The binder covers a patch of the bacterial UPF0235 protein BJP36_29955 where the end of a helix lies beside strands and loops. This surface mixes hydrophobic side chains with charges of both signs. The binder is a nanobody, numbered sequentially along its chain rather than by an antibody scheme.

Target sequence: MKRRVQVKPNSKHQKIEDSDDGTLKVHLKSPPVDGKANQELIELLAQRFKVPKSRIQIKSGLSSRNKLIEINTNA

Starting nanobody: EVQLVESGGGLVQPGGSLTLSCAASGFTFSDTMMAWYRQAPGKKRELVAFIDSAGNTAYMDSVKGRFTISRDNAKNSVYLQMNSLRAEDTAVYYCAALVMYRIHPSWGQGTLVTVSS

Computed backbone of the complex, before any changes:
């Protein structure tokens, strides 16, 4: 299943908000440098959806705060 | 406090149908993404279906076309209609609330579904 994500890096606290259009706003502690924010995002979404990290893939927007995330529900 | 109470589980024959219900309280239900998970004996809990606050749904591939998640915001309830049940659908089914601003899901107690002859 696919979900649009807007990342807010350098936040004091991790949090996840739903938006009216189905986009997730994800606040991360990590700086917006390559890999760090993306790793934290994957970990946080894995915790939220209670799935292994391998089920969370960034399909587009690797260097953008606006990302398309796939949550793979197939075994 | 978040409360989720599942009901509707039971024993059903292969090919049968059940409807699971989850009554929710203690949070703003209409703003909250809801999900059903299941855990078979000796296996990890797995995501079955989810429904967001806008009503968009997604399903694990093995249940697509057989299961339908729905919500009724006036009743603070989420449902799972299970059709064409198979032995591999036997599990404890858990309602989950992905409450805004929380990282981890909030869980119900679970309801057992047994698919057997």
């Amino acid at each position: 299943m696919k979900r649009r994500v807007q990342v807010k890096p350098n936040s004091k606290h991790q949090k996840i908000e739903d938006s009216d259009d189905g986009t997730l706003k994800v606040h991360l502690k990590s700086p917006p440098v390559d890999g760090k924010a993306n790793q934290e995002l994957i970990e946080l979404l894995a915790q939220r959806f209670k799935v292994p990290k391998s089920r969370i893939q960034i399909k587009s927007g690797l260097s953008s705060r606006n990302k398309l995330i796939e949550i793979n529900t197939n075994a | 406090e978040v409360q989720l109470v599942e009901s509707g589980g039971g024993l059903v024959q292969p090919g049968g149908s059940l409807t699971l219900s989850c009554a929710a309280s203690g949070f703003t239900f209409s703003d909250t993404m809801m999900a059903w998970y299941r855990q078979a004996p000796g296996k990890k809990r797995e995501l079955v279906a989810f429904i967001d606050s806008a009503g968009n749904t997604a399903y694990m591939d093995s249940v697509k076309g057989r299961f339908t998640i729905s919500r009724d915001n006036a009743k603070n309830s989420v449902y799972l209609q299970m059709n064409s049940l198979r032995a591999e659908d036997t599990a404890v089914y858990y309602c989950a609330a992905l409450v805004m601003y929380r990282i981890h899901p909030s869980w119900g107690q679970g309801t057992l579904v047994t698919v057997s002859s």

The target's helix presents Leu44, Gln47, Arg48 and Phe49, while its strands supply Met1, Arg3 and the stretch from Lys15 to Asp18. Each mutant is made from the running best, initially the starting nanobody, and compared with it. All structures and binding effects here are computed, and none is measured in a laboratory.

## Mutant 1: position 99

The swap p.Val99Glu in CDR3 gives a predicted loss. The binder's Val99 hydrogen-bonds through its backbone to target Arg48. Glutamate might seem a natural partner for arginine, but the mutant cannot be placed reliably on the target, so there is no evidence that they pair.

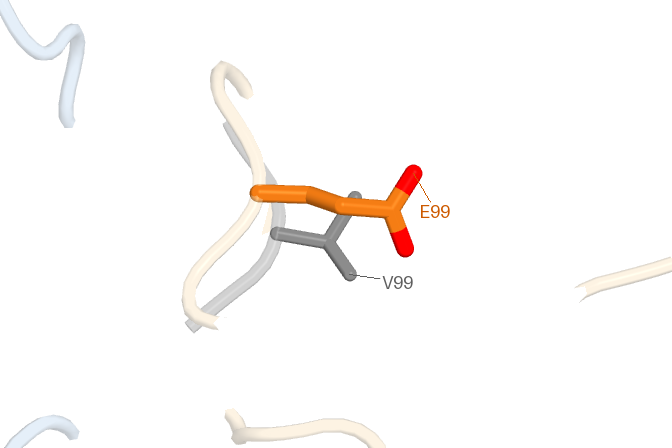
Close-up of p.Val99Glu, with the old side chain gray and the new one orange; target residues, otherwise blue, are too distant to appear. These views use one predicted model apiece and draw its polar contacts as dashes; the description keeps to bonds found in a majority of the models.

## Mutant 2: position 98

With p.Leu98Asn, predicted affinity decreases. Leu98 in CDR3 rests against target Arg48 and Phe49, and its backbone hydrogen-bonds to that arginine. The new contacts are uncertain, but polar asparagine is probably a poor substitute for leucine against an aromatic ring.

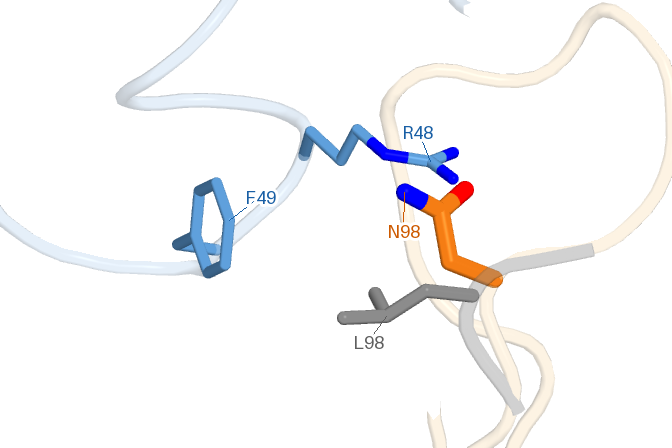
The p.Leu98Asn mutant overlaid on the earlier pose, beside target Arg48 and Phe49.

## Mutant 3: position 50

In CDR2, p.Phe50Glu is predicted to destabilize the complex. The binder's phenylalanine lies against target Met1 and Arg3. No dependable arrangement emerges for glutamate, which suggests that any attraction to the arginine fails to repay the loss of a broad nonpolar surface.

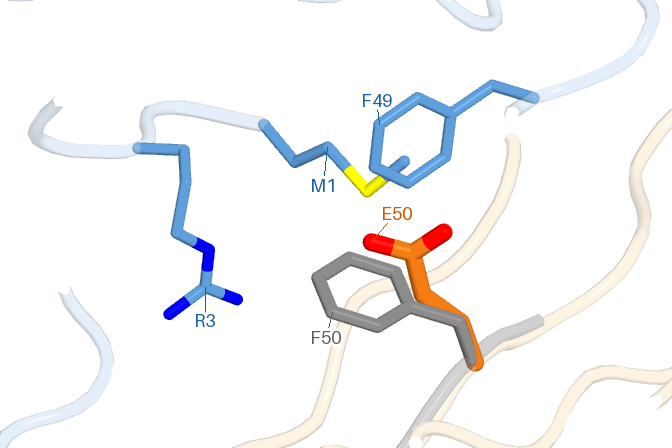
The p.Phe50Glu mutant superimposed on the earlier pose, with target Met1, Arg3 and Phe49.

## Mutant 4: positions 100, 103 and 104

The CDR3 mutant p.Met100Glu/p.Ile103Ser/p.His104Ser is predicted to bind worse. Beforehand, Met100 touches target Glu17 and Asp18, His104 meets target Gln47, and Ile103 spans target Gln14, Lys15, Ile16, Leu44 and Gln47. Repulsion between acids or lost isoleucine packing could be responsible, but the new geometry is unresolved and the swaps are not tested separately.

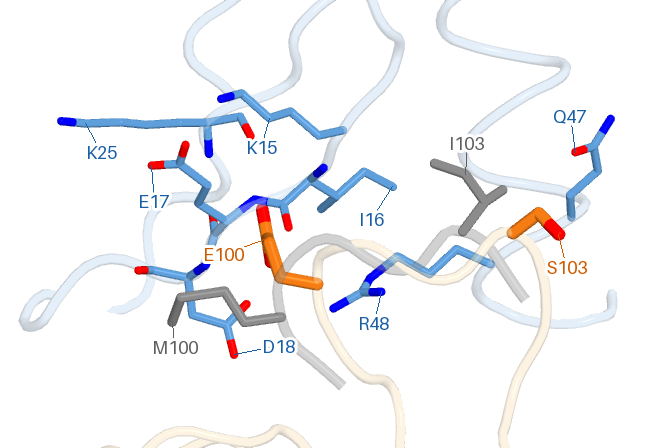
The swaps p.Met100Glu/p.Ile103Ser on the earlier pose, with target residues including Ile16, Glu17, Asp18 and Gln47.

## Mutant 5: position 102

A predicted loss follows p.Arg102Asp. Arg102 in CDR3 uses its backbone to hydrogen-bond to target Arg48, as aspartate could in principle. The mutant has no trustworthy placement, and the contacts leave the loss unexplained.

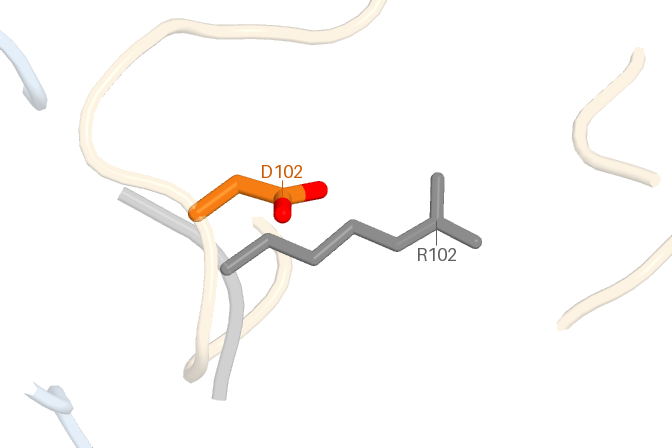
The p.Arg102Asp mutant on the earlier pose, with no target residue near enough to draw.

## Mutant 6: position 98

Predicted affinity decreases with p.Leu98Ile. The binder's leucine fits against target Arg48 and Phe49, whereas the position of isoleucine is uncertain. Isoleucine is similarly hydrophobic but branches closer to the backbone. Together with the asparagine result, this suggests that the site is sensitive to leucine's shape as well as its nonpolar character.

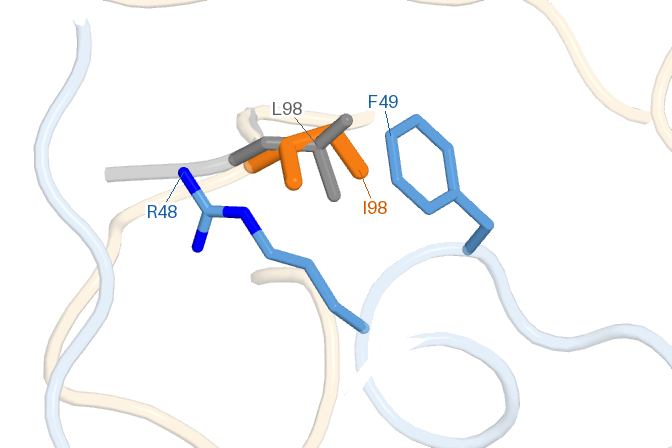
The p.Leu98Ile mutant overlaid on the earlier pose, next to target Arg48 and Phe49.

## Mutant 7: position 31

The CDR1 swap p.Asp31Arg gives a large predicted gain. Both residues only graze target Asp18, so direct contacts do not account for it. A plausible cause is longer-range electrostatics, since a positive charge replaces a negative one near the target's acidic Glu17, Asp18 and Asp20. This mutant becomes the running best.

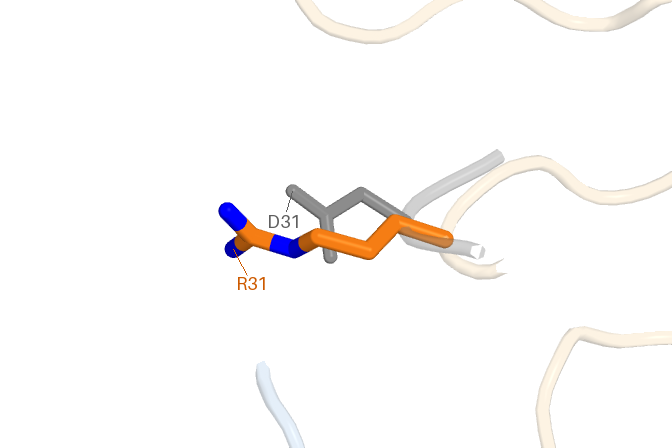
Close-up of p.Asp31Arg, with no target residue close enough to show.

## Mutant 8: position 52

With p.Asp52Ser, the nanobody is predicted to bind far worse. Asp52 in CDR2 forms a salt bridge with target Arg3, while neutral serine finds no lasting partner. Binder Tyr59 also loses its backbone hydrogen bond to target Thr73, and binder Met100 its contact with target Asp18. The charge pair therefore seems to help position the wider interface.

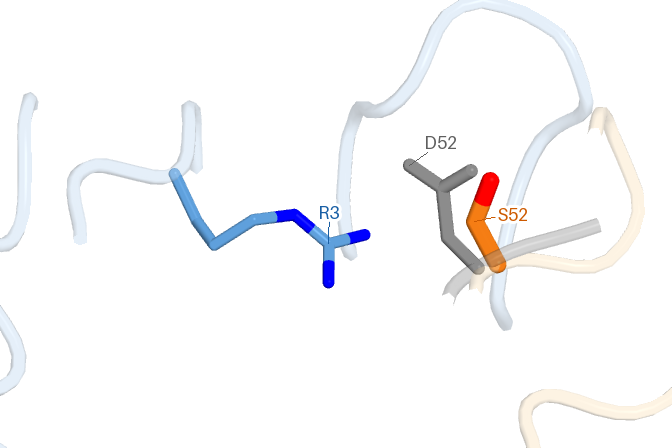
Close-up of p.Asp52Ser with target Arg3.

## Mutant 9: position 105

The swap p.Pro105Glu is predicted to destabilize the complex greatly. Pro105, late in CDR3, leans on target Arg48, and the mutant settles into no clear binding mode. Proline restricts the backbone, so replacing it may cost both a contact and the loop's shape.

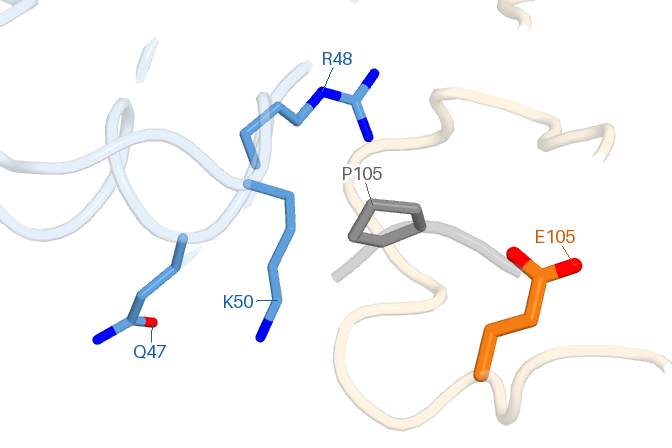
The p.Pro105Glu mutant on the earlier pose, with target Gln47, Arg48 and Lys50.

## Mutant 10: positions 31, 101 and 102

For p.Arg31Asn/p.Tyr101Leu/p.Arg102Val, predicted affinity decreases sharply. In the running best, Arg31 skims target Asp18, Tyr101 touches target Glu17 and pairs backbones with target Ile16, and the Arg102 backbone bonds to target Arg48. The new contacts cannot be assigned. Removing two positive charges may contribute, but no single swap can be blamed.

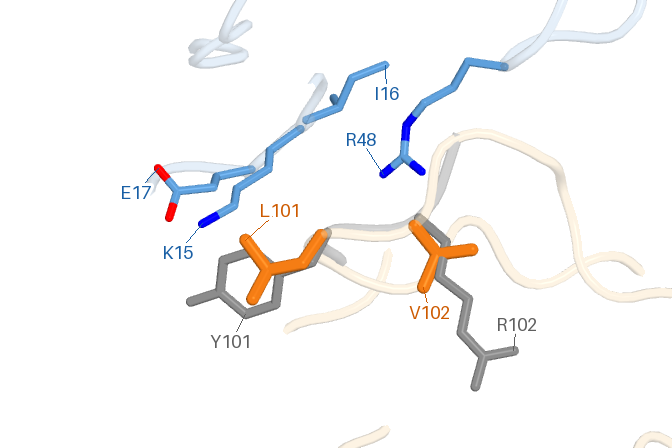
Close-up of p.Tyr101Leu/p.Arg102Val with target Lys15, Ile16, Glu17 and Arg48.

## Mutant 11: position 99

Introducing p.Val99Trp brings a large predicted loss. The binder's valine holds target Arg48 through a backbone hydrogen bond, and no convincing complex is modelled with tryptophan. Since glutamate also fares poorly, a compact, uncharged side chain may best keep this backbone in place.

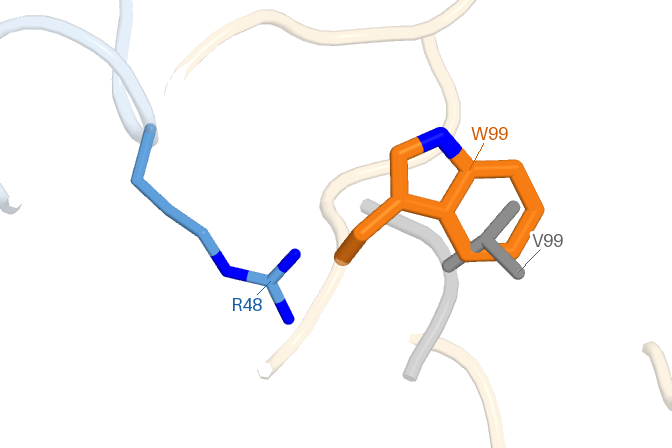
The p.Val99Trp mutant superimposed on the earlier pose, beside target Arg48.

## Mutant 12: positions 59, 98 and 99

The combination p.Tyr59Asp/p.Leu98Arg/p.Val99Tyr is predicted to bind much worse. The original residues all make backbone hydrogen bonds, Tyr59 to target Thr73 and the others to target Arg48. Arginine at binder position 98 could disrupt packing against target Phe49 and repel target Arg48, though three swaps and an uncertain structure leave the cause open.

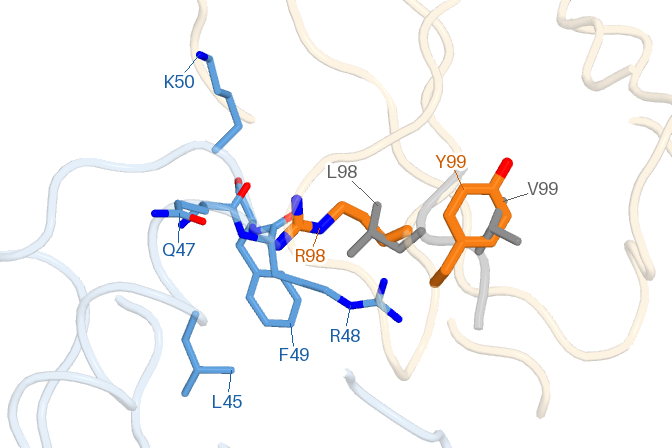
The swaps p.Leu98Arg/p.Val99Tyr on the earlier pose, with target residues including Arg48, Phe49 and Lys50.

## Mutant 13: position 99

On its own, p.Val99Tyr produces a large predicted loss. Whether the binder's backbone bond to target Arg48 survives is unclear, because the mutant cannot be positioned with confidence. This swap could thus suffice to explain the preceding loss, and it reinforces the apparent preference for compact valine.

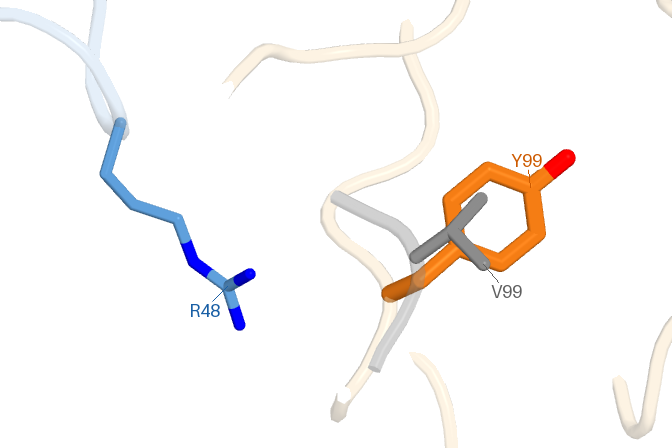
Close-up of p.Val99Tyr with target Arg48.

## Mutant 14: positions 50, 101 and 102

Together, p.Phe50Ile/p.Tyr101Asp/p.Arg102Thr are predicted to destabilize the complex severely. The binder's Phe50, Tyr101 and Arg102 engage target Met1, the Ile16–Glu17 segment and Arg48, respectively, while their replacements have no well-defined contacts. An aspartate near target Glu17 may be repelled, but its effect cannot be separated from the other changes.

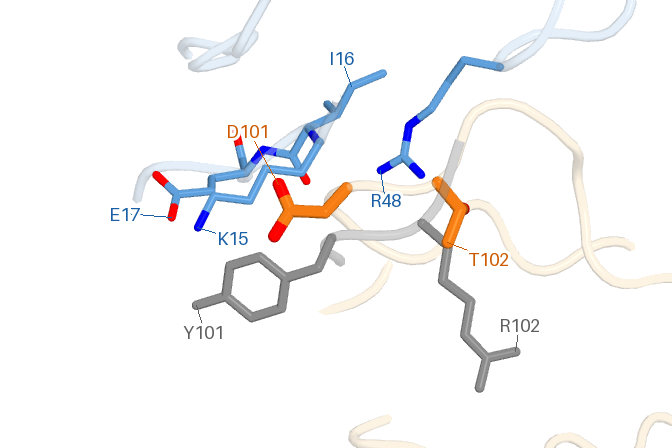
The swaps p.Tyr101Asp/p.Arg102Thr on the earlier pose, with target Lys15, Ile16, Glu17 and Arg48.

## Mutant 15: positions 31, 59 and 103

Predicted affinity decreases with p.Arg31Asn/p.Tyr59Asn/p.Ile103Leu. On the binder, Asn31 has no stable contact and Asn59 loses the hydrogen bond to target Thr73. Leu103 still touches target Gln14, Ile16 and Leu44 and adds a backbone bond with Arg48, but gives up Lys15 and Gln47. Binder Met60 and Asp61 gain contacts with target Thr73. New contacts evidently do not guarantee a gain, and the charge removed at position 31 may outweigh them.

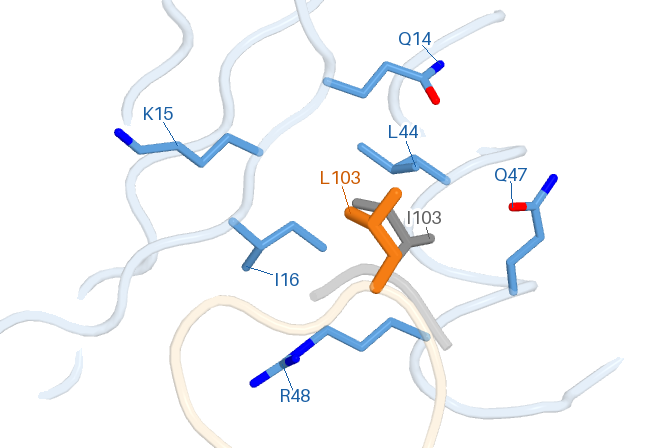
Close-up of p.Ile103Leu with target Gln14, Lys15, Ile16, Leu44, Gln47 and Arg48.

## Mutant 16: position 59

The CDR2 swap p.Tyr59Ser is predicted to stabilize the complex. Serine only brushes target Thr73, giving up tyrosine's backbone hydrogen bond. Binder Asp61 also loses its bond to target Asn74, and binder Ile103 its contact with target Gln47. In exchange, binder Met60 settles against target Arg55 and Thr73, and binder Met33 against target Met1.

A smaller side chain may let its neighbours pack more closely. Aspartate and asparagine are also small, but their accompanying swaps could have masked any benefit. Ser59 joins Arg31 in the running best.

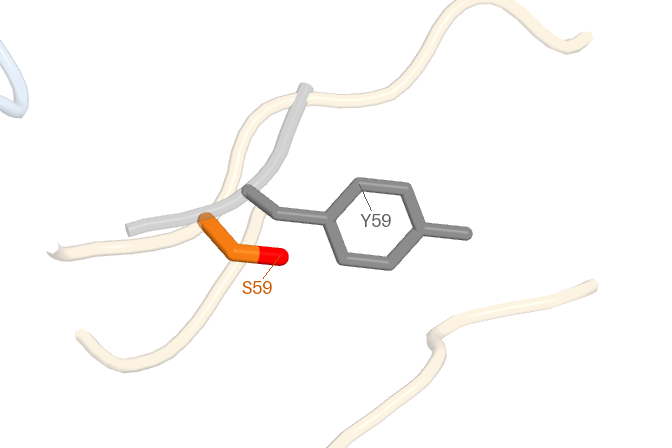
Close-up of p.Tyr59Ser, with no target residue within drawing range.

## Mutant 17: positions 100, 101 and 104

The mutant p.Met100Ser/p.Tyr101Lys/p.His104Asn is predicted to bind better. Ser100 gives up methionine's contact with target Glu17 but hydrogen-bonds to the backbone of target Asp18. Lys101 keeps the backbone pairing with target Ile16 and lies against Lys15 instead of Glu17. Where histidine only touches target Gln47, Asn104 hydrogen-bonds to both Gln47 and Lys50.

Binder Ile103 also regains target Gln47, and binder Tyr37 picks up packing against target Phe49 as binder Phe50 loses it. Short polar groups and an added positive charge plausibly suit this polar, partly acidic surface, though the credit belongs to the set. All three swaps are carried forward.

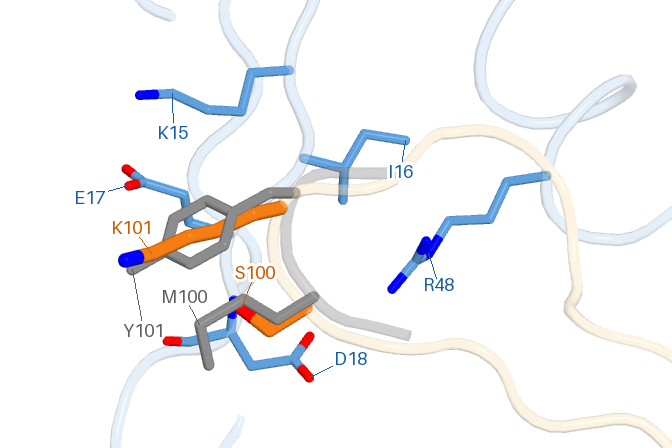
Close-up of p.Met100Ser/p.Tyr101Lys with target Lys15, Ile16, Glu17, Asp18 and Arg48.

## What the predictions favor

The best design overall carries p.Asp31Arg/p.Tyr59Ser/p.Met100Ser/p.Tyr101Lys/p.His104Asn. It shows a large predicted gain over the start, and its interface is modelled with confidence.

Final nanobody: EVQLVESGGGLVQPGGSLTLSCAASGFTFSRTMMAWYRQAPGKKRELVAFIDSAGNTASMDSVKGRFTISRDNAKNSVYLQMNSLRAEDTAVYYCAALVSKRINPSWGQGTLVTVSS

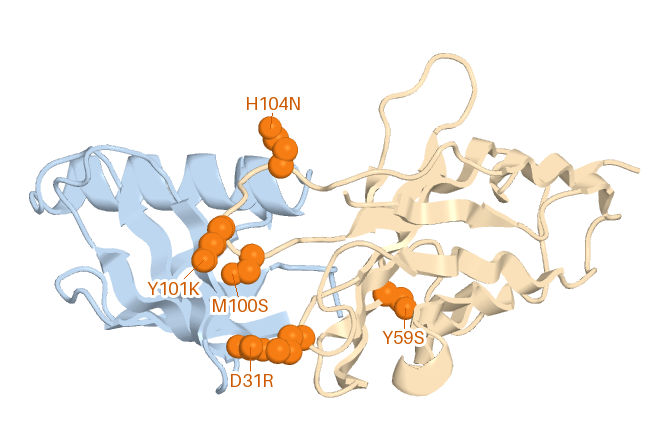
The whole final complex, with the target pale blue, the binder pale orange and side chains that differ from the start as orange spheres.

The predictions favor a CDR3 that holds target Arg48 through the backbones of Leu98, Val99 and Arg102, with Pro105 alongside. Nonpolar packing surrounds this core: binder Met33, Tyr37 and Leu98 cover target Phe49, binder Phe50 meets target Met1, and binder Ile103 bridges the target's strand and helix.

Around it, they favor complementary charges, with binder Asp52 paired to target Arg3 and binder Arg31 forming a salt bridge with target Asp20 in the final model. They also favor a small serine at binder position 59 and, as a group, short hydrogen-bonding side chains at 100 and 104 with lysine at 101.

The predictions argue against replacing the binder's Leu98, even with isoleucine, putting an aromatic ring at 99, or removing the charge at 52. They also disfavor acids at binder positions 50, 99, 102 and 105, however inviting the nearby target arginines look.